# Stepwise substitutions in a minibinder against an ATP-binding region ATPase domain protein

The target was an ATP-binding region ATPase domain protein from Caldicellulosiruptor.

Target sequence: MENKFLQLVFTSNLQLVKVVEKEILSFLTRETNISTDELLEFKLIVNELLINAVIHGNKGDSSKSVKVKVGIVDKKLSYIVVEDEGEGFDIGRVFKEYTPYDEKDEIEDLYEFGRGLMIVASLCEKVKQNQKGNKIVAVRRLKKEEDCYV

Starting design, a 66-residue minibinder: MLTKDEILDAMQDKMLSTPFSEPKGGSVYEDGDVYVNLVNEPSEAEKEEQKFLEKMFIILEEVLAQ

The two are predicted to dock like this:
Amino acid sequence: MENKFLQLVFTSNLQLVKVVEKEILSFLTRETNISTDELLEFKLIVNELLINAVIHGNKGDSSKSVKVKVGIVDKKLSYIVVEDEGEGFDIGRVFKEYTPYDEKDEIEDLYEFGRGLMIVASLCEKVKQNQKGNKIVAVRRLKKEEDCYV
Amino acid sequence: MLTKDEILDAMQDKMLSTPFSEPKGGSVYEDGDVYVNLVNEPSEAEKEEQKFLEKMFIILEEVLAQ
Repeated sequence: MENKFLQLVFTSNLQLVKVVEKEILSFLTRETNISTDELLEFKLIVNELLINAVIHGNKGDSSKSVKVKVGIVDKKLSYIVVEDEGEGFDIGRVFKEYTPYDEKDEIEDLYEFGRGLMIVASLCEKVKQNQKGNKIVAVRRLKKEEDCYV
Repeated sequence: MLTKDEILDAMQDKMLSTPFSEPKGGSVYEDGDVYVNLVNEPSEAEKEEQKFLEKMFIILEEVLAQ
């Protein structure tokens, strides 16, 4: 059984998200045999998690950092852990309050945030956070090559 | 007997409780730094995490094969 992981720390700037995303996708390509379609789904997951940490976690405070770990278990299971330096928030509350037809809540950032997390939840086996709510893990099974038909 | 959801939950709890290693090397950019710490010498916490994840993954595979 071969387990591999990559750890990254980056300054909490949106401009760095693309650089970090590229490093993560490069790692996945080197260490697994995932299809192009599967890699595009990982790109969505990574993008939403990193933007969440920068914008909603650290609230755009560039004096703070974001820590990321991407791990692979036996080339069959992947996990992504993202930790910010913010006060934290409860993703369970966000999932409960998100509706396509809502009341007069004028907080557009909450809707953008909820939409992103719902995308991650739909693409992953399981998403969980720590008690503080500043560290999130998403777990996703990797598809077998034989199951990746067009 | 553990379910798929209970196994994943236990794995995620371990992932959430394992502290990040200190970065080794990286790139410096105009607006900040990007650090890469590849697994060359995992910390004691990372070794414990890896052992736990390996054990739980074996159980997960058995459950999924049913």

Every structure and every binding outcome described here was computed by a prediction model; none was measured.

1. Step 1 combined K4R, V39F and L64I. In the binder's first helix, K4 formed a salt bridge with target E125. V39, in the loop after the second strand, sat against target F5, and L64, near the end of the second helix, lay against target R141. The K4R/V39F/L64I variant should bind the target about as well as the reference, by prediction, so the starting design remained the reference. R4 kept the salt bridge to E125, probably because one positive charge replaced another. F39 made no lasting contact, and I64 only grazed R141. Elsewhere, binder E61 gained a salt bridge with R141, while E46 lost its hydrogen bond to target Q7.

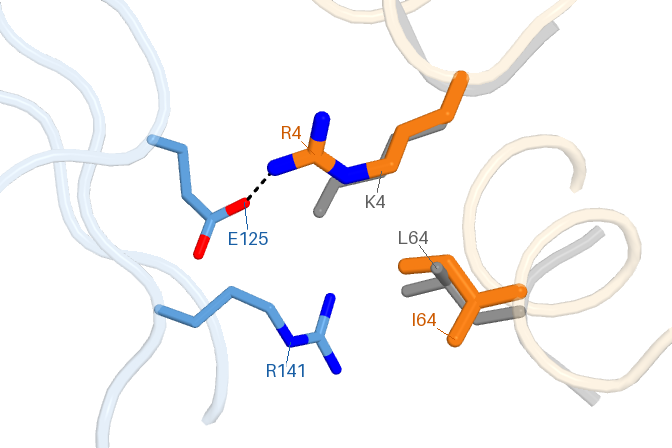
Close-up of K4R and L64I with target residues E125 and R141; old side chains are gray, new ones orange and target residues blue. Each close-up shows one of several predicted models, with close polar atoms joined by dashes; the text goes by what most predictions agree on, which may be fewer bonds.

2. Step 2 combined D5E, Q12D and D31A. D5, in the first helix, formed a salt bridge with target K126. Q12, one helix face further along, used its side chain to hydrogen-bond to the backbone of target K126 and V137, and also touched K128 and V139. D31, in the loop between the strands, had no stable partner. With the reference as the baseline, the three substitutions were predicted to keep affinity about level, and none was carried forward. E5 preserved the salt bridge to K126, as its unchanged charge would suggest. D12 lost both hydrogen bonds and the contact with V139, and A31 came to rest on target L16. Binder D9 gained a salt bridge with K126, which may have made up for part of the loss at position 12.

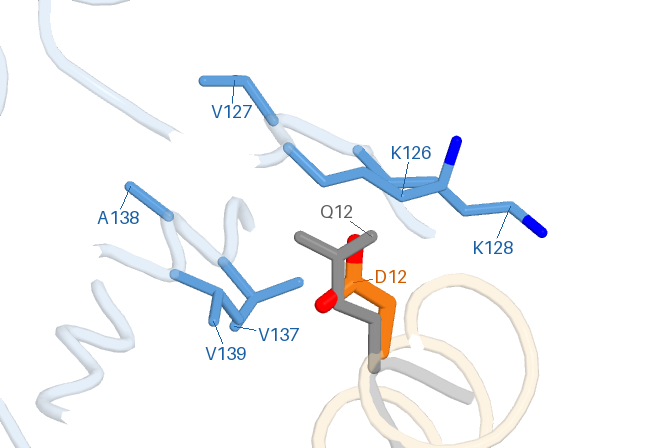
Close-up of Q12D with target residues K126, V127, K128, V137, A138 and V139.

3. Step 3 combined Q12A, F20I and L38D. Q12 made the contacts described in step 2. F20, in the loop after the first helix, lay among target Q7, K67, V68, K69, V81, E83 and K135, and L38, at the end of the second strand, touched target L6. With Q12A, F20I and L38D, the modelled binder held the target more firmly. All three substitutions were carried forward into a new reference. A12 touched only K128, I20 kept its contacts with K67, V68, K69, V81 and K135, and D38 had no stable partner. Two salt bridges appeared elsewhere, from binder D9 to K126 and from binder E22 to K67, and binder P23 reached target V9. These added charge pairs may have contributed, but the gain cannot be assigned to any one substitution.

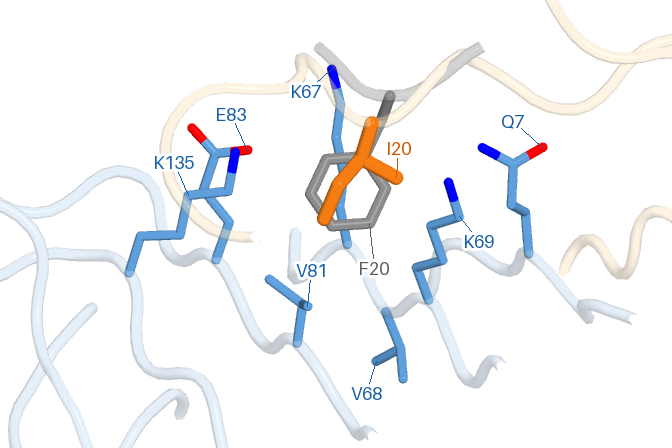
Close-up of F20I with target residues Q7, K67, V68, K69, V81, E83 and K135.

4. Step 4 combined S21N, E49R and L64P. S21, in the loop beside position 20, made only slight contact with target Q7. E49, in the second helix, formed a salt bridge with target K69, and L64 lay against target R141. On a quick pass, the combination seemed to hurt predicted binding, and the reference was kept. N21 formed a hydrogen bond to Q7 through its backbone, and P64 lost R141. R49 now stood near K69 with the same charge, and this repulsion is a likely contributor. Binder E46 picked up a salt bridge with K69, but those from K4 to E125 and from E22 to K67 were lost.

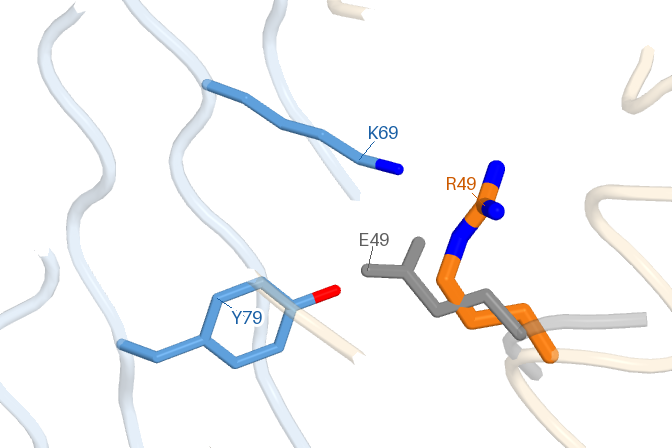
Close-up of E49R with target residues K69 and Y79.

5. Step 5 combined D5M, L8V and L16F, all in the first helix. D5 formed a salt bridge with target K126, and L8 rested on the same lysine. L16 lay across target K128, Q129, N130, K135, I136 and V137, and its backbone hydrogen-bonded to K135. Upon D5M, L8V and L16F, the complex was predicted to form less readily, and the reference did not change. M5 had no stable partner, and V8 touched E125 and K126. F16 kept the backbone hydrogen bond and most of its neighbors but lost I136. The salt bridge from binder D9 to K128 also disappeared. The loss of negative charge opposite the target's lysines probably mattered, though the share of each substitution is unknown.

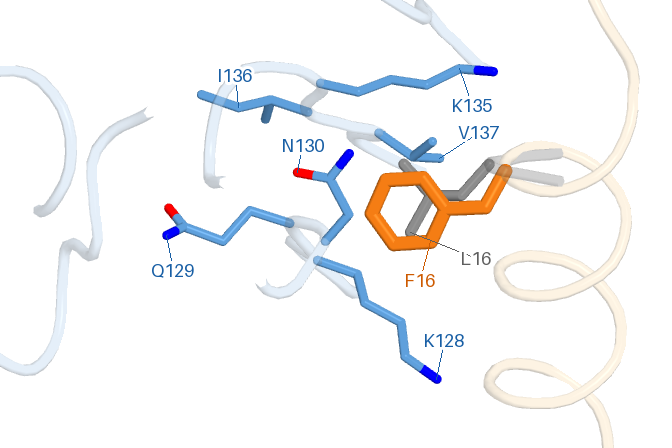
Close-up of L16F with target residues K128, Q129, N130, K135, I136 and V137.

6. Step 6 combined D9G, I20L and S21T. D9 formed salt bridges with target K126 and K128, I20 occupied the pocket lined by K67, V68, K69, V81 and K135, and S21 made slight contact with Q7. The D9G/I20L/S21T variant was annotated, by prediction, as affinity-preserving, and the reference was retained. G9 could no longer pair with either lysine. L20 kept K67, K69, V81 and K135, consistent with one nonpolar side chain replacing another of similar size, and T21 formed a hydrogen bond with Q7. Binder D38 gained a salt bridge with target R30. The contacts do not settle why losing the charge at position 9 carried no visible cost.

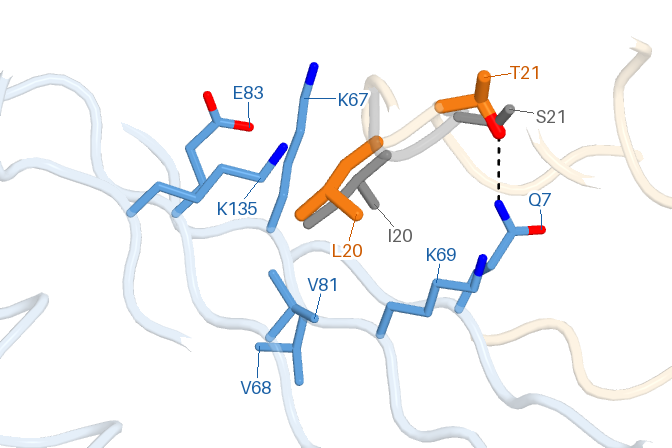
Close-up of I20L and S21T with target residues Q7, K67, V68, K69, V81, E83 and K135.

7. Step 7 combined I20F, N40D and F57A. I20 filled the pocket described in step 6, and N40, in the loop before the second helix, brushed target F5. F57, in the second helix, covered target V73, D74, K76 and L77. The I20F/N40D/F57A variant should bind the target less tightly than the reference, according to the prediction, and nothing was carried forward. F20 kept all the contacts of I20 and added E83, while D40 had no stable partner. A57 retained only slight contact with V73, so the loss of a large aromatic surface is the likeliest reason. The salt bridge from binder E22 to K67 was also lost.

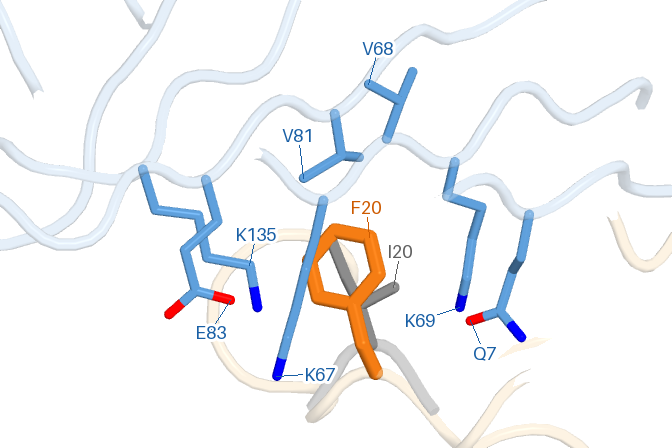
Close-up of I20F with target residues Q7, K67, V68, K69, V81, E83 and K135.

8. Step 8 combined M15L, Y35K and N37E. M15, in the first helix, touched target Y79, V137 and V139. Y35 and N37, in the second strand, paired backbone to backbone with target V9 and Q7, and N37 also touched Q7 with its side chain. With the reference as the baseline, M15L, Y35K and N37E were predicted to raise affinity for the target. All three were carried forward, joining A12, I20 and D38 in the new reference. L15 sat against Y79, V81 and V137, where a nonpolar side chain plausibly suits the surroundings. K35 and E37 kept the backbone pairing, and K35 also touched V9. Binder Y29 gained a hydrogen bond to target E23, and D38 a salt bridge with R30, despite lying near the like-charged E31. The substitutions were not separated, so the credit is shared.

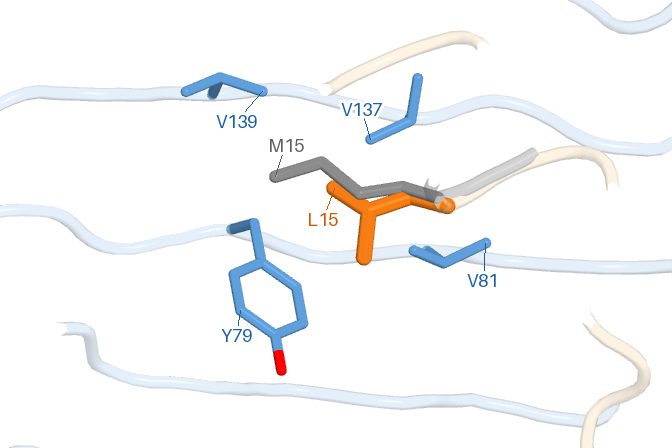
Close-up of M15L with target residues Y79, V81, V137 and V139.

9. Step 9 combined I20R, E22N and E49W. I20 filled its pocket, E22 made slight contact with target K67, and E49 formed a salt bridge with target K69. With I20R, E22N and E49W, the modelled binder held the target far less firmly, and the reference stood. R20 touched only Q7 and K67, and its side chain hydrogen-bonded to the backbone of target L8. N22 brushed Q7, and W49 lay against K69 and Y79 without the salt bridge. The backbone hydrogen bond from binder T18 to K135 was lost, as were the contacts of P23 with L8 and V9. Adding a positive charge and removing two negative ones beside the target's lysines probably weakened the fit.

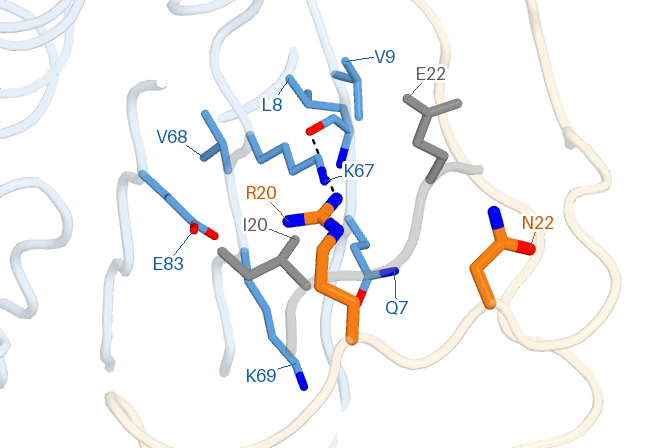
Close-up of I20R and E22N with target residues Q7, L8, V9, K67, V68, K69 and E83.

10. Step 10 combined E37M, E46R and L64M. E37 paired with target Q7 through its backbone. E46, early in the second helix, touched target F5 and hydrogen-bonded to Q7, and L64 lay against target R141. On a quick pass, the set seemed to hurt predicted binding badly, and the reference was unchanged. M37 kept the backbone pairing and added side-chain contact with Q7, while M64 only skimmed R141. R46 kept F5 and the hydrogen bond but stood close to K69, and repulsion between the two positive charges may explain part of the loss. The hydrogen bond from binder Y29 to E23 and one from D33 to target T11 were also gone.

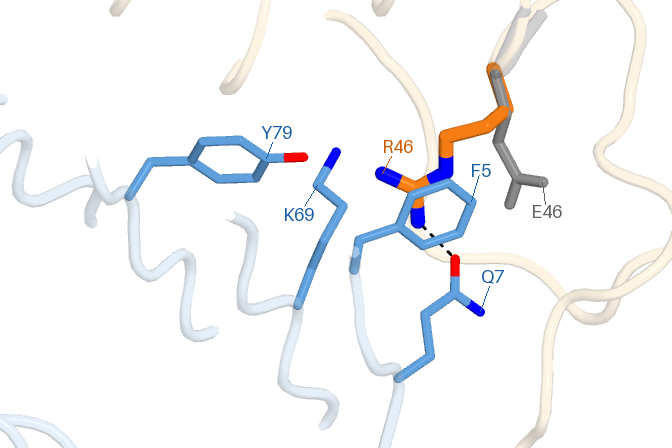
Close-up of E46R with target residues F5, Q7, K69 and Y79.

11. Step 11 combined Y29R, D33N and Q50M. Y29, in the first strand, touched and hydrogen-bonded to target E23. D33, at the start of the second strand, paired with target T11 through its backbone and made a further hydrogen bond to it. Q50, in the second helix, touched target F5 and hydrogen-bonded to Y79. Upon Y29R, D33N and Q50M, the complex was predicted to form about as readily, and the reference was kept. R29 made a salt bridge with E23, a natural match of opposite charges. N33 reproduced the contacts of D33. M50 lost Y79 but touched N3 and F5, with a backbone hydrogen bond to N3.

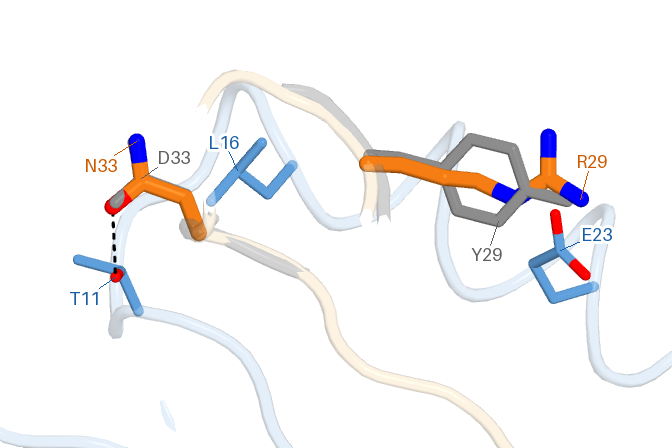
Close-up of D33N and Y29R with target residues T11, L16 and E23.

12. Step 12 combined Y29R, E46S and Q50A. Y29 and Q50 had the contacts given in step 11, and E46 touched F5 and hydrogen-bonded to Q7. The Y29R/E46S/Q50A variant was annotated, by prediction, as affinity-lowering, and the reference remained in place. R29 again formed a salt bridge with E23. S46 kept F5 but lost Q7, and A50 lost both F5 and Y79, retaining a backbone hydrogen bond to N3. Since Y29R had also been part of the level result in step 11, the smaller side chains at positions 46 and 50 are the likelier cause, singly or together.

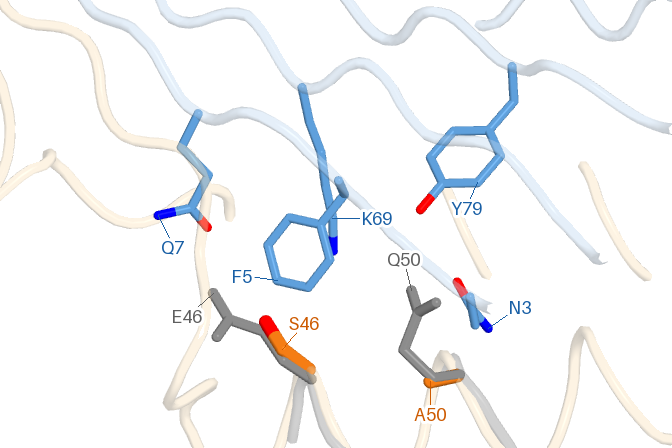
Close-up of E46S and Q50A with target residues N3, F5, Q7, K69 and Y79.

13. Step 13 combined I20M, Y29I and D33N. I20 filled its pocket, Y29 touched and hydrogen-bonded to E23, and D33 was bonded to T11 as before. The I20M/Y29I/D33N variant should bind the target about as well as the reference, by prediction, and the reference did not move. M20 kept every contact of I20, added E83 and formed a backbone hydrogen bond to K67, which fits a flexible nonpolar side chain in a largely unchanged setting. I29 still touched E23 but lost the hydrogen bond, and N33 again reproduced the contacts of D33.

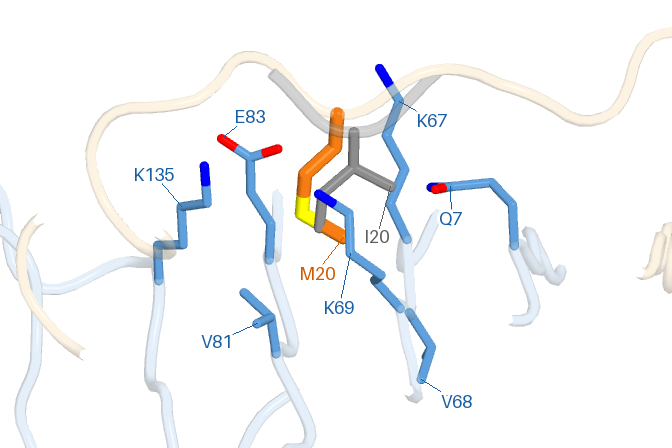
Close-up of I20M with target residues Q7, K67, V68, K69, V81, E83 and K135.

14. Step 14 combined I20Q, D33I and V36E. I20 and D33 had their usual contacts, and V36, in the second strand, touched target L6, L8 and E23. With the reference as the baseline, I20Q, D33I and V36E were predicted to lower affinity sharply, and none was kept. Q20 held on to K67 alone. I33 left T11 for L16, V19 and V20, and E36 gave up its side-chain contacts. Backbone pairing with T11, V9 and Q7 passed to binder G32, V34 and E36, a slip of one residue along the strand. Polar side chains at two nonpolar contact sites probably contributed.

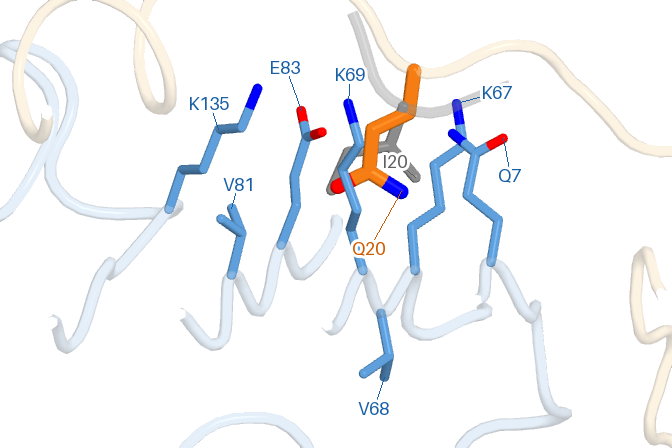
Close-up of I20Q with target residues Q7, K67, V68, K69, V81, E83 and K135.

15. Step 15 combined D13L, L16K and E54R. D13, in the first helix, formed a salt bridge with target K128, and L16 had the broad contacts given in step 5. E54, in the second helix, touched target M1 and N3 and hydrogen-bonded to N3. With D13L, L16K and E54R, the binder was predicted to hold the target far less firmly, and the reference was retained. The model did not settle on a reliable placement for this variant, so its new contacts cannot be described. Removing an acid opposite K128 while setting a lysine near K128 and K135 would be expected to add repulsion.

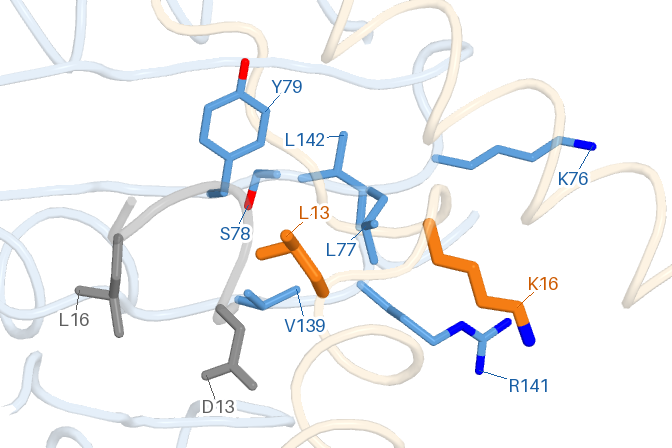
Close-up of L16K and D13L, laid onto the earlier design's pose, with target residues K76, L77, S78, Y79, V139, R141 and L142.

16. Step 16 combined T18E, I20E and D38Y. T18, in the loop after the first helix, hydrogen-bonded to target K135 through its backbone. I20 filled its pocket, and D38 formed a salt bridge with R30 while lying near E31. On a quick pass, the set seemed to hurt predicted binding severely, and the reference stood. E18 kept the backbone hydrogen bond. E20 gained salt bridges with K69 and K135 but lost V68 and V81, and Y38 touched L6, F27 and R30, with a hydrogen bond to R30. The new contacts evidently did not compensate, perhaps because a charged side chain suits the nonpolar part of the pocket poorly.

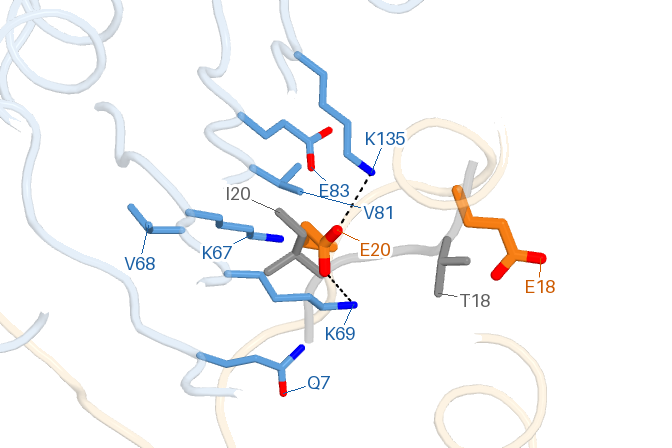
Close-up of I20E and T18E with target residues Q7, K67, V68, K69, V81, E83 and K135.

17. Step 17 combined L8K, S21D and E61S. L8 touched target E125 and K126, S21 made slight contact with Q7, and E61, in the second helix, formed a salt bridge with target K76. Upon L8K, S21D and E61S, the complex was predicted to form less readily, and the reference was unchanged. K8 formed a salt bridge with E125, but binder K4 lost its own to the same residue. D21 formed a backbone hydrogen bond to Q7, and S61 had no stable partner. The likely result was a net loss of charge pairing.

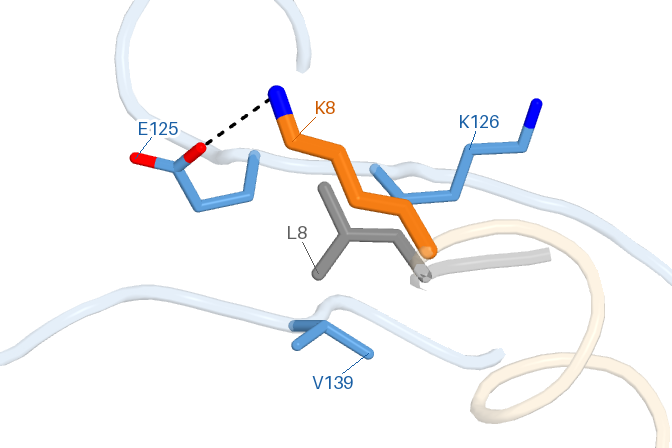
Close-up of L8K with target residues E125, K126 and V139.

18. Step 18 combined E22Y, E37D and L60R. E22 made slight contact with K67, E37 paired with Q7 through its backbone, and L60, in the second helix, brushed target L77. The E22Y/E37D/L60R variant was annotated, by prediction, as strongly affinity-lowering, and the reference was kept. Y22 touched V9 and K67, and D37 kept the pairing and added contact with Q7. R60 formed a salt bridge with E125, displacing that of K4, and came near the like-charged R141, a possible source of strain. The contacts do not account for the size of the loss.

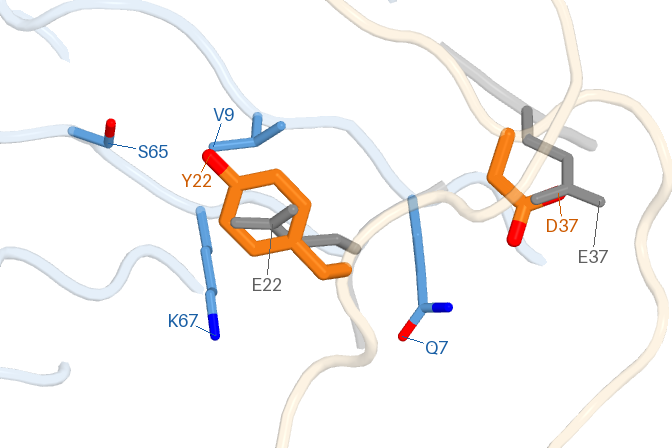
Close-up of E37D and E22Y with target residues Q7, V9, S65 and K67.

The overall best was the design from step 8, which carried Q12A, M15L, F20I, Y35K, N37E and L38D and was predicted to bind far more tightly than the starting design.

Final design: MLTKDEILDAMADKLLSTPISEPKGGSVYEDGDVKVEDVNEPSEAEKEEQKFLEKMFIILEEVLAQ

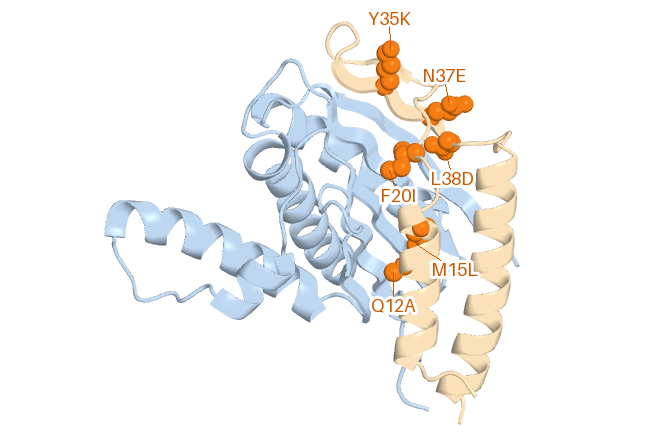
The whole final complex, with the target in pale blue, the binder in pale orange and the side chains that differ from the start as orange spheres.

**What this target wants from a binder.** The predictions favor acids facing the target's many lysines. In the first helix, D5 and D13 pair with K126 and K128; in the second, E49 pairs with K69 and E61 with K76. Sets that removed these charges did worse, although other substitutions always came along. D5E was tolerated, and so was D9G, so not every acid appears essential.

Position 20 appears to need a medium-sized nonpolar side chain. Isoleucine was in the best design, and leucine and methionine appeared in level sets. Phenylalanine was in a weaker set that also lost F57, so its own effect is unclear. Arginine, glutamine and glutamate all fell in sets with large losses. Nonpolar side chains are likewise favored at positions 15, 16 and 36, and a large aromatic one at 57.

The second strand should keep its backbone pairing with T11, V9 and Q7. Lysine at 35, glutamate at 37 and aspartate at 38 came with gains, while asparagine at 33 was neutral in both sets that held it. Position 29 accepted tyrosine, arginine or isoleucine beside E23. Glutamate at 46 and glutamine at 50 are worth keeping, though methionine at 50 was tolerated.

The predictions advise most clearly against new positive charge near K69, K128 or K135, and against polar or charged side chains in the nonpolar pocket at position 20. A new salt bridge did not rescue a design that gave up such contacts.